Client: The target is a RecJ OB domain-containing protein from Helicobacter, possibly just one domain of it, and the binder is a nanobody.

Target: MLFKAQSLEVFFSPEFLELYAKGEPYGVGNPTPLFEVCAPLKSWRFLGRTGQHIELILEDHTALLVCKWWFCPPKHHIHFCPPNSLCLVGEFDPFDKELKCLEIKL

Starting binder: QVQLVETGGGLVQPGGSLRLSCTASGFSGSINLMTWYRQAPGKQRELVAVIRTDDGYTNYTDSVRGRFTISRDNTKNMVYLQMNSLKPEDTAVYYCNVYSSSSWGQGTQVTVSS

Here is the predicted structure of the unmutated complex.
Amino acid sequence: MLFKAQSLEVFFSPEFLELYAKGEPYGVGNPTPLFEVCAPLKSWRFLGRTGQHIELILEDHTALLVCKWWFCPPKHHIHFCPPNSLCLVGEFDPFDKELKCLEIKL
Amino acid sequence: QVQLVETGGGLVQPGGSLRLSCTASGFSGSINLMTWYRQAPGKQRELVAVIRTDDGYTNYTDSVRGRFTISRDNTKNMVYLQMNSLKPEDTAVYYCNVYSSSSWGQGTQVTVSS
């Protein structure tokens, strides 16, 4: 199930965090929710010893959202051009309040 | 504060070559990546090339692959863009950037015209 976030601040609201927690545990029969997030790209960098991973920082007028893209295919690097907007799809990490990016919508 | 200075632009005929240089100063900590972007009149800024500073990994947008080469001076905070086989569609202001900077330099104008 894919949910579209209207703004970045949603992921930091107590109401959202409570609803997300009530949906656990996620797994077989209760899939992890996917979120589509569209916002200006503030910055990005390589992560990991081999540089296989990417950190993207999105920023709109409400908040900053850190997005981690583990094993990001190199073909996507050309889309990371601040301050252009990106639309990312991923899973939410409620502990770090970050997006685990799985896909980019072009 | 981070300062970025781009140089090496100019007017060149199609098929010609230019070498751009970028000096980054005023940063703290290690630089993870260095990039070249370009912006043509009336268009959004686009990524041209990226280099990862630790191991020299490079990537390019498709329209310049095989024609442009990004490189860096390992002993200085300088990055270069060698542009060969230039085409009119390469006409733009070229900007460099580094991960830790939210500022942009003035850029350097490249004009490819017969």

How does it sit?

Consultant: Every structure and outcome here is computed rather than measured. With each chain numbered sequentially, binder L33, V50 and Y99 gather around the target's W44, R45 and F46 strand, while binder R52 reaches the loop at target T50 and G51. Binder Y57 and N59 meet the helix at target H77 and P74, and the framework covers target I78 through N84.

Client: The first trial is N32V. What happens?

Consultant: Binder N32 rests against target F46 and hydrogen-bonds to its backbone. The variant underperforms in silico, so the starting design remains the current lead. No reliable pose emerges; a small polar residue may suit this spot better than branched, nonpolar valine.

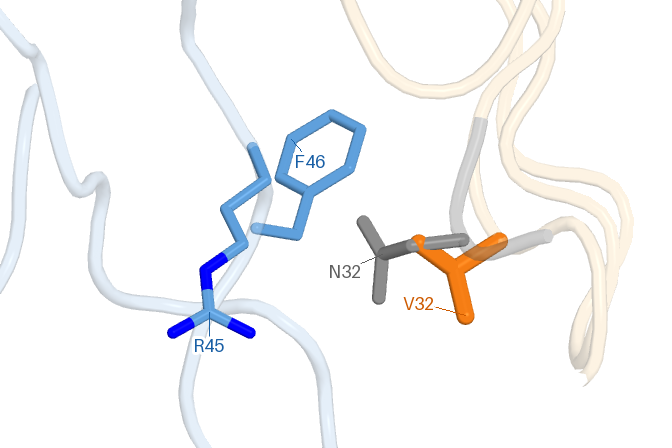
Binder N32V beside target R45 and F46, with the old side chain gray, the new one orange and target residues blue. Each close-up shows one of several predicted models, with close polar atoms joined by dashes; a bond that most other predictions lack is treated as absent in the text.

Client: What about T35L?

Consultant: Binder T35 only grazes target W44. Leucine makes a poorer predicted binder and is dropped. Its placement is uncertain, but the longer side chain may crowd the tryptophan.

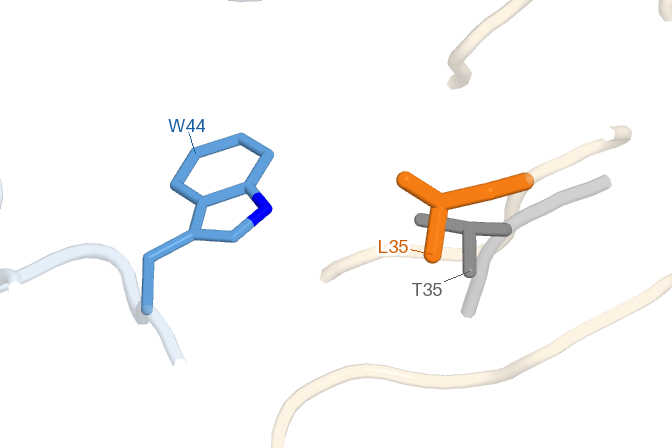
Binder T35L near target W44.

Client: And Y57I/Y99F?

Consultant: Binder Y57 leans on target H77. Binder Y99 lies against target W44 and R45 and hydrogen-bonds to target R45 and E55. The pair performs about the same in silico and is not kept. Binder I57 merely brushes target T50, and F99 keeps the packing without the hydrogen bonds. Some packing elsewhere disappears, while binder W104 gains a bond to the backbone of target P82. The hydroxyl at 99 seems dispensable here.

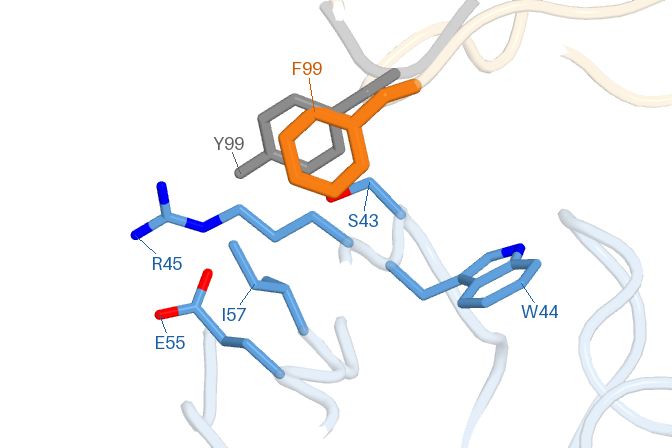
Binder Y99F with target S43, W44, R45, E55 and I57.

Client: How does L33D/Y99K fare?

Consultant: Binder L33 lies across target W44, R45 and F46, and Y99 shares the first two. This is a poorer predicted binder, leaving the current lead in place. It finds no dependable pose. Charges probably suit this largely aromatic patch badly, though either swap could be responsible.

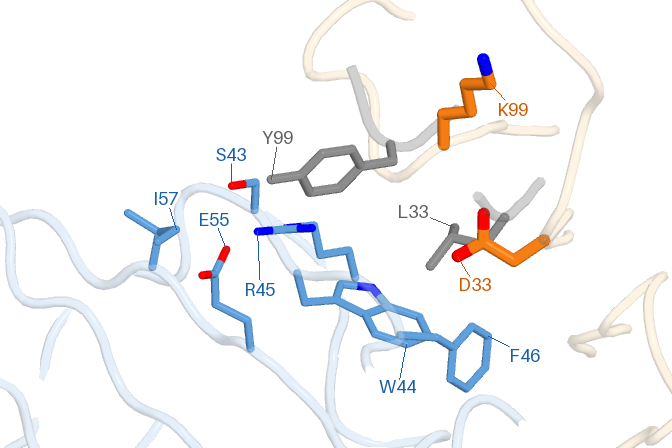
Binder L33D/Y99K with target S43, W44, R45, F46, E55 and I57.

Client: What of S28T/S30R/N32Y/S100G?

Consultant: The three binder serines have no lasting target contact, while N32 engages target F46. The set underperforms in silico and is discarded. Its docking is unresolved. Replacing N32 again may matter, but the swaps cannot be separated.

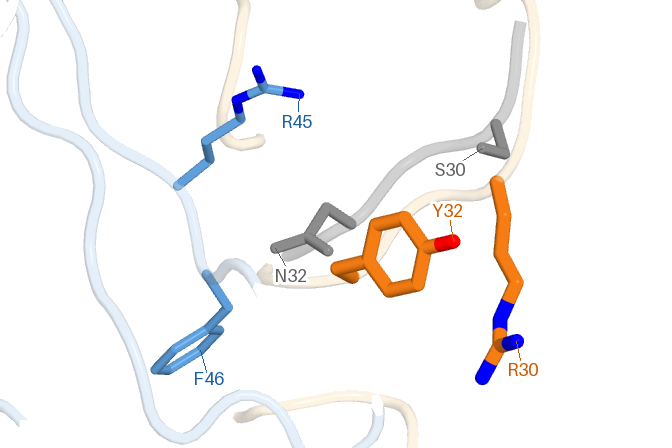
Binder N32Y and S30R near target R45 and F46.

Client: And V50L/R52W/N59Y/Y99E?

Consultant: Binder V50 touches target W44 and F46. Binder R52 contacts target F46 and G51 and bonds to the backbone of target T50 and G51. Binder N59 bonds to the backbone of target P74, and Y99 holds target W44, R45 and E55. Together the swaps give a poorer predicted binder, so none stays. With no trustworthy pose, I can only suspect crowding, or repulsion between the new glutamate and target E55.

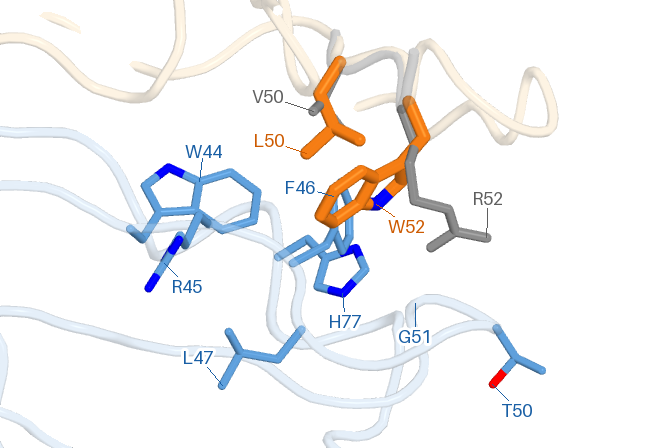
Binder R52W and V50L, laid onto the earlier design's pose, with target W44, R45, F46, L47, T50, G51 and H77.

Client: What does V50N/R52Q do?

Consultant: Both original binder residues touch target F46, with V50 also against target W44 and R52 bonded to the neighboring loop. The variant underperforms in silico and is set aside. It has no convincing placement. A polar amide may be a poor substitute for valine beside aromatic rings, although the glutamine could contribute.

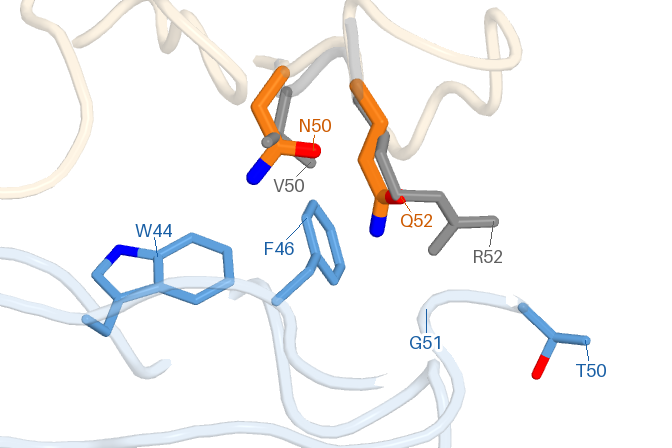
Binder V50N/R52Q, laid onto the earlier design's pose, with target W44, F46, T50 and G51.

Client: And R52N alone?

Consultant: It replaces the same arginine that spans target F46, T50 and G51. This design outperforms the start in silico and becomes the current lead. Binder N52 keeps the contact with target F46 but gives up the loop bonds, and binder R45 loses touch with target C81. Those losses do not explain the gain; perhaps a compact, neutral side chain fits more easily here.

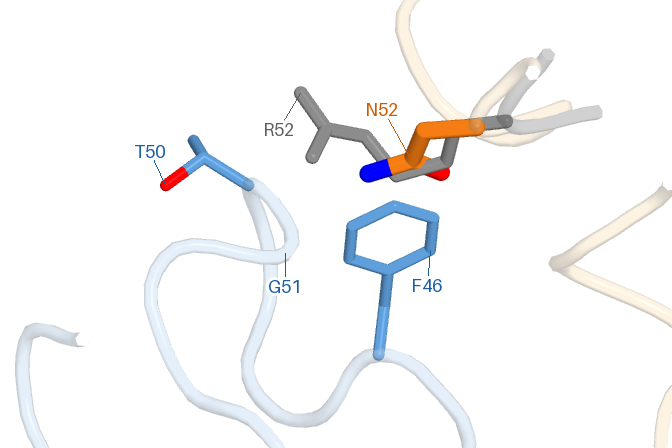
Binder R52N with target F46, T50 and G51.

Client: How about N32Y/N52G/D55E/Y57F?

Consultant: In the current lead, binder N32 and N52 contact target F46, D55 skims target T50, and Y57 touches target F46 and H77. The result is a far poorer predicted binder, and the lead stands. No pose is credible. Disturbing several neighbors of target F46 at once may be the trouble.

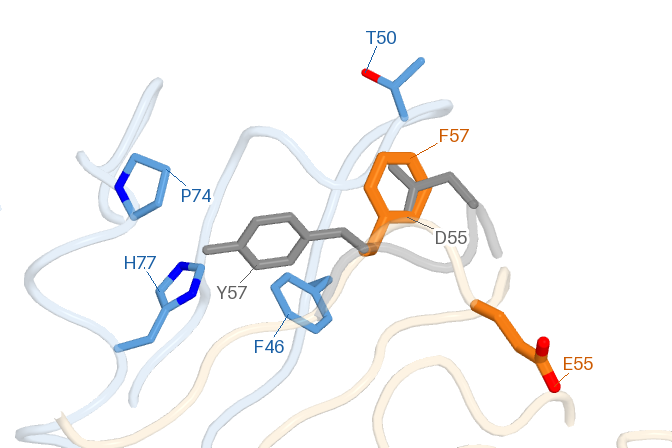
Binder Y57F and D55E, laid onto the earlier design's pose, with target F46, T50, P74 and H77.

Client: What happens with L33F?

Consultant: Binder L33 sits on target W44, R45 and F46. With phenylalanine, the design underperforms by a wide margin in silico, and leucine stays. The model cannot place the variant reliably. The ring may lack room among its present neighbors.

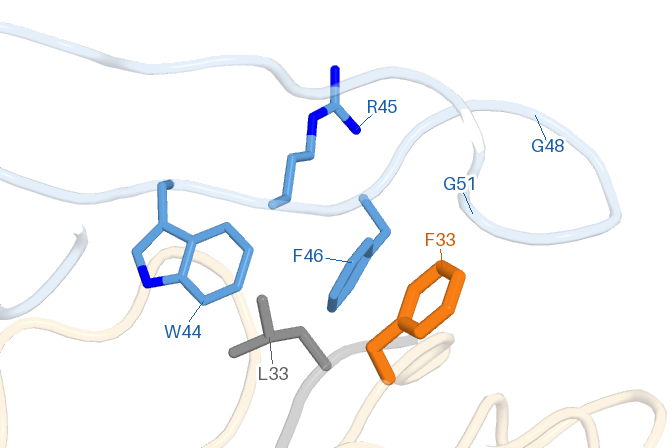
Binder L33F with target W44, R45, F46, G48 and G51.

Client: And I51F?

Consultant: Binder I51 makes only glancing contact with target F46. Predicted binding is essentially unchanged, and the swap is not adopted. The phenylalanine is just as peripheral, though binder Y99 loses its packing against target W44. This side chain probably points away from the interface.

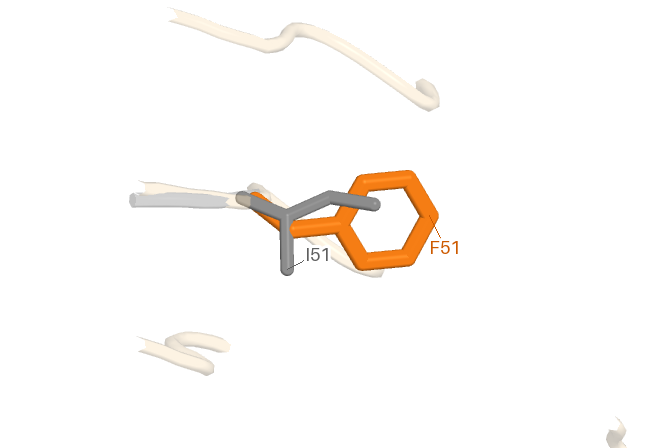
Binder I51F, with no target residue close enough to be drawn.

Client: What about L33F/D55Y/Y99G/S101N?

Consultant: Binder L33 and Y99 share the target's W44 and R45, with L33 also on target F46 and Y99 bonded to target R45 and E55. Binder D55 skims target T50, and S101 has no regular contact. The combination is a far better predicted binder and becomes the current lead.

Binder F33 covers the same strand residues as leucine. Binder Y55 spreads over target F46, R49, T50 and G51 and bonds to the backbone of target G48. Binder G99 hardly meets target W44, and N101 stays clear. Elsewhere, binder Y57 gains a hydrogen bond to target H77 and the framework adds packing at target C81 and N84, while binder N32, Y37 and N59 lose their bonds to the target backbone.

Since L33F alone fared badly, context matters. Removing the ring at 99 may make room for one at 33, and Y55 may anchor the target loop, but this trial isolates neither effect.

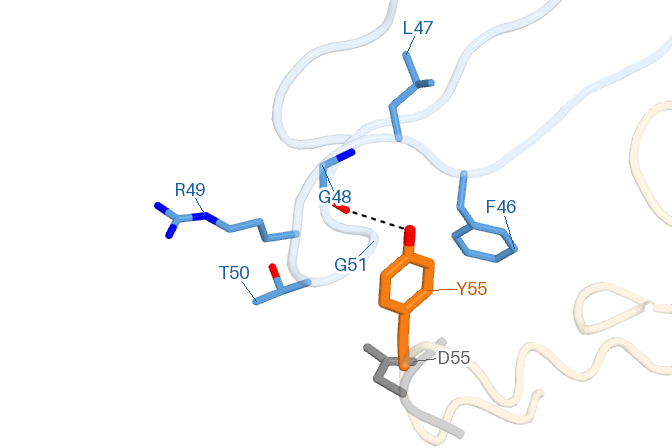
Binder D55Y with target F46, L47, G48, R49, T50 and G51.

Client: And F33W/T35I/Y57I/S100A?

Consultant: Binder F33 covers target W44 through F46, and T35 grazes target W44. Binder Y57 touches target F46 and bonds to H77, while S100 rests on target R45. In silico the set underperforms heavily, and it is rejected. Binder W33 contacts target F46 and G51 instead, and I57 leaves target F46 and H77 to brush T50. Binder I35 now presses on target W44, and A100 stays on target R45. Contacts from binder V50 to target W44 and binder R45 to target C81 vanish. Tryptophan may be too large to sit where phenylalanine did, though the blame could be shared.

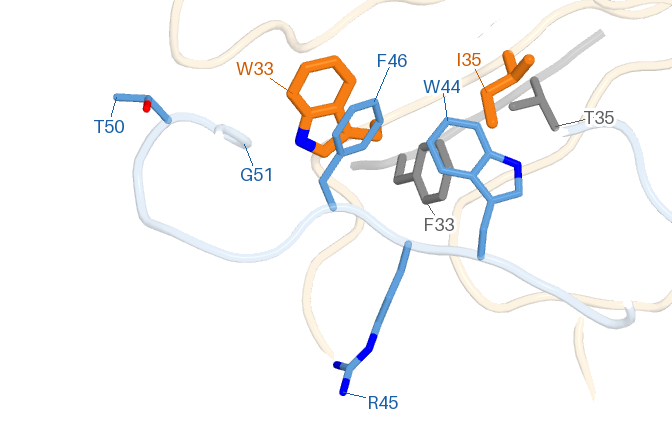
Binder F33W and T35I with target W44, R45, F46, T50 and G51.

Client: What does G29F/N32D do?

Consultant: Neither binder residue has a persistent target contact in the current lead. The pair outperforms that design in silico and takes its place. Binder F29 stays off the target, and D32 just reaches target F46. Binder Y57 and N59 pick up contacts with target P74, while binder S102 leaves target K42. The swaps' own contacts explain little, so an effect on the shape of CDR1 is plausible.

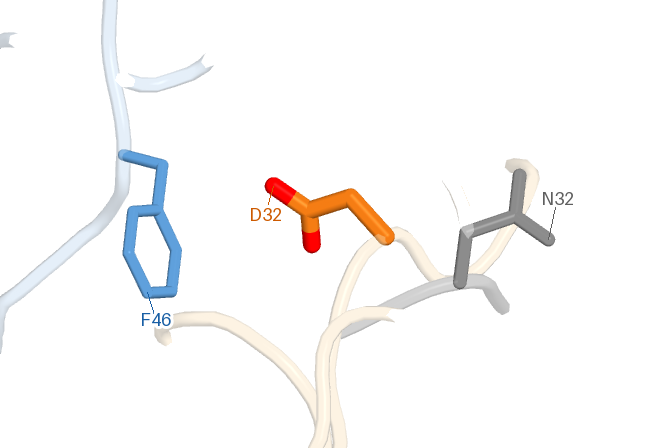
Binder N32D beside target F46.

Client: How does S100V fare?

Consultant: Binder S100 lightly touches target S43, W44 and R45. Valine makes a much poorer predicted binder, so serine remains. Binder V100 sits against target R45, Y37 regains its bond to the backbone of target F80, and binder Q44 loses target N84. The contacts give no clear cause, but a branched side chain may strain CDR3.

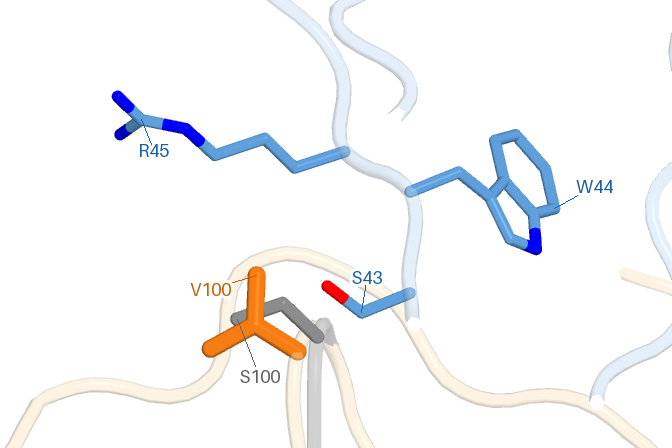
Binder S100V with target S43, W44 and R45.

Client: And F33L?

Consultant: Binder F33 lies across target W44, R45 and F46. Restoring leucine underperforms sharply in silico, so phenylalanine is retained. The variant has no settled pose. With glycine at 99, leucine may be too small to cover the patch, which would fit the opposite preference when tyrosine was there.

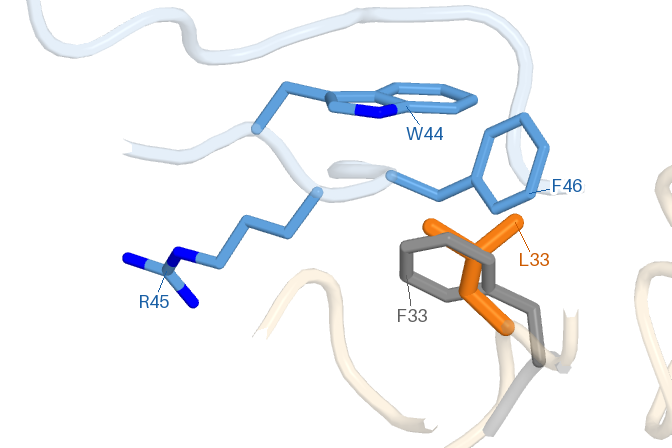
Binder F33L with target W44, R45 and F46.

Client: Which design comes out best overall?

Consultant: The one carrying G29F/N32D/L33F/R52N/D55Y/Y99G/S101N. It is a far better predicted binder than the start, with moderate confidence in its modelled interface.

Final binder: QVQLVETGGGLVQPGGSLRLSCTASGFSFSIDFMTWYRQAPGKQRELVAVINTDYGYTNYTDSVRGRFTISRDNTKNMVYLQMNSLKPEDTAVYYCNVGSNSSWGQGTQVTVSS

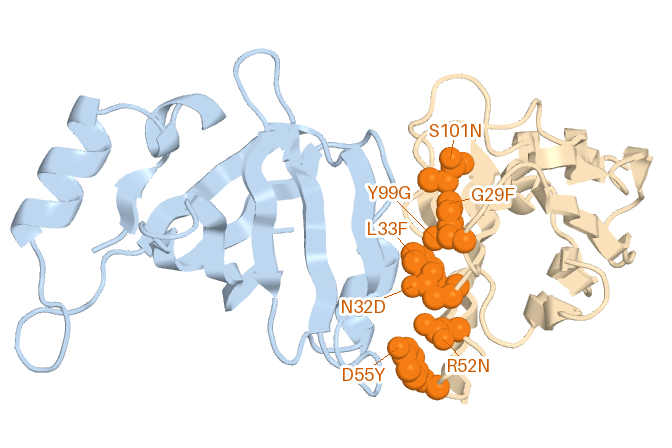
The whole final complex, with the target pale blue, the binder pale orange and side chains that differ from the start as orange spheres.

Client: So what does this target want from a binder?

Consultant: The predictions favor covering the target's W44, R45 and F46 strand with phenylalanine at binder 33, but only in the setting that includes G99 and Y55. Around it, they favor a small hydrophobic valine at 50 against target W44 and a compact asparagine at 52 against target F46. Tyrosines at binder 55 and 57 supply rings and hydrogen bonds to the target's G48 to G51 loop and its P74 to H77 helix, where binder N59 also bonds. The framework's Y37, Q44, R45, L47 and W104 hold the stretch from target I78 to N84, though they were never varied.

Small polar residues are favored at binder 32, 35 and 100. The predictions argue against valine at 32 or 100 and leucine at 35, and, less firmly because other swaps came along, against tryptophan at 33 or charges at 33 and 99. Above all, they favor choosing position 33 together with its neighbors, since the same ring helps in one setting and hurts in another.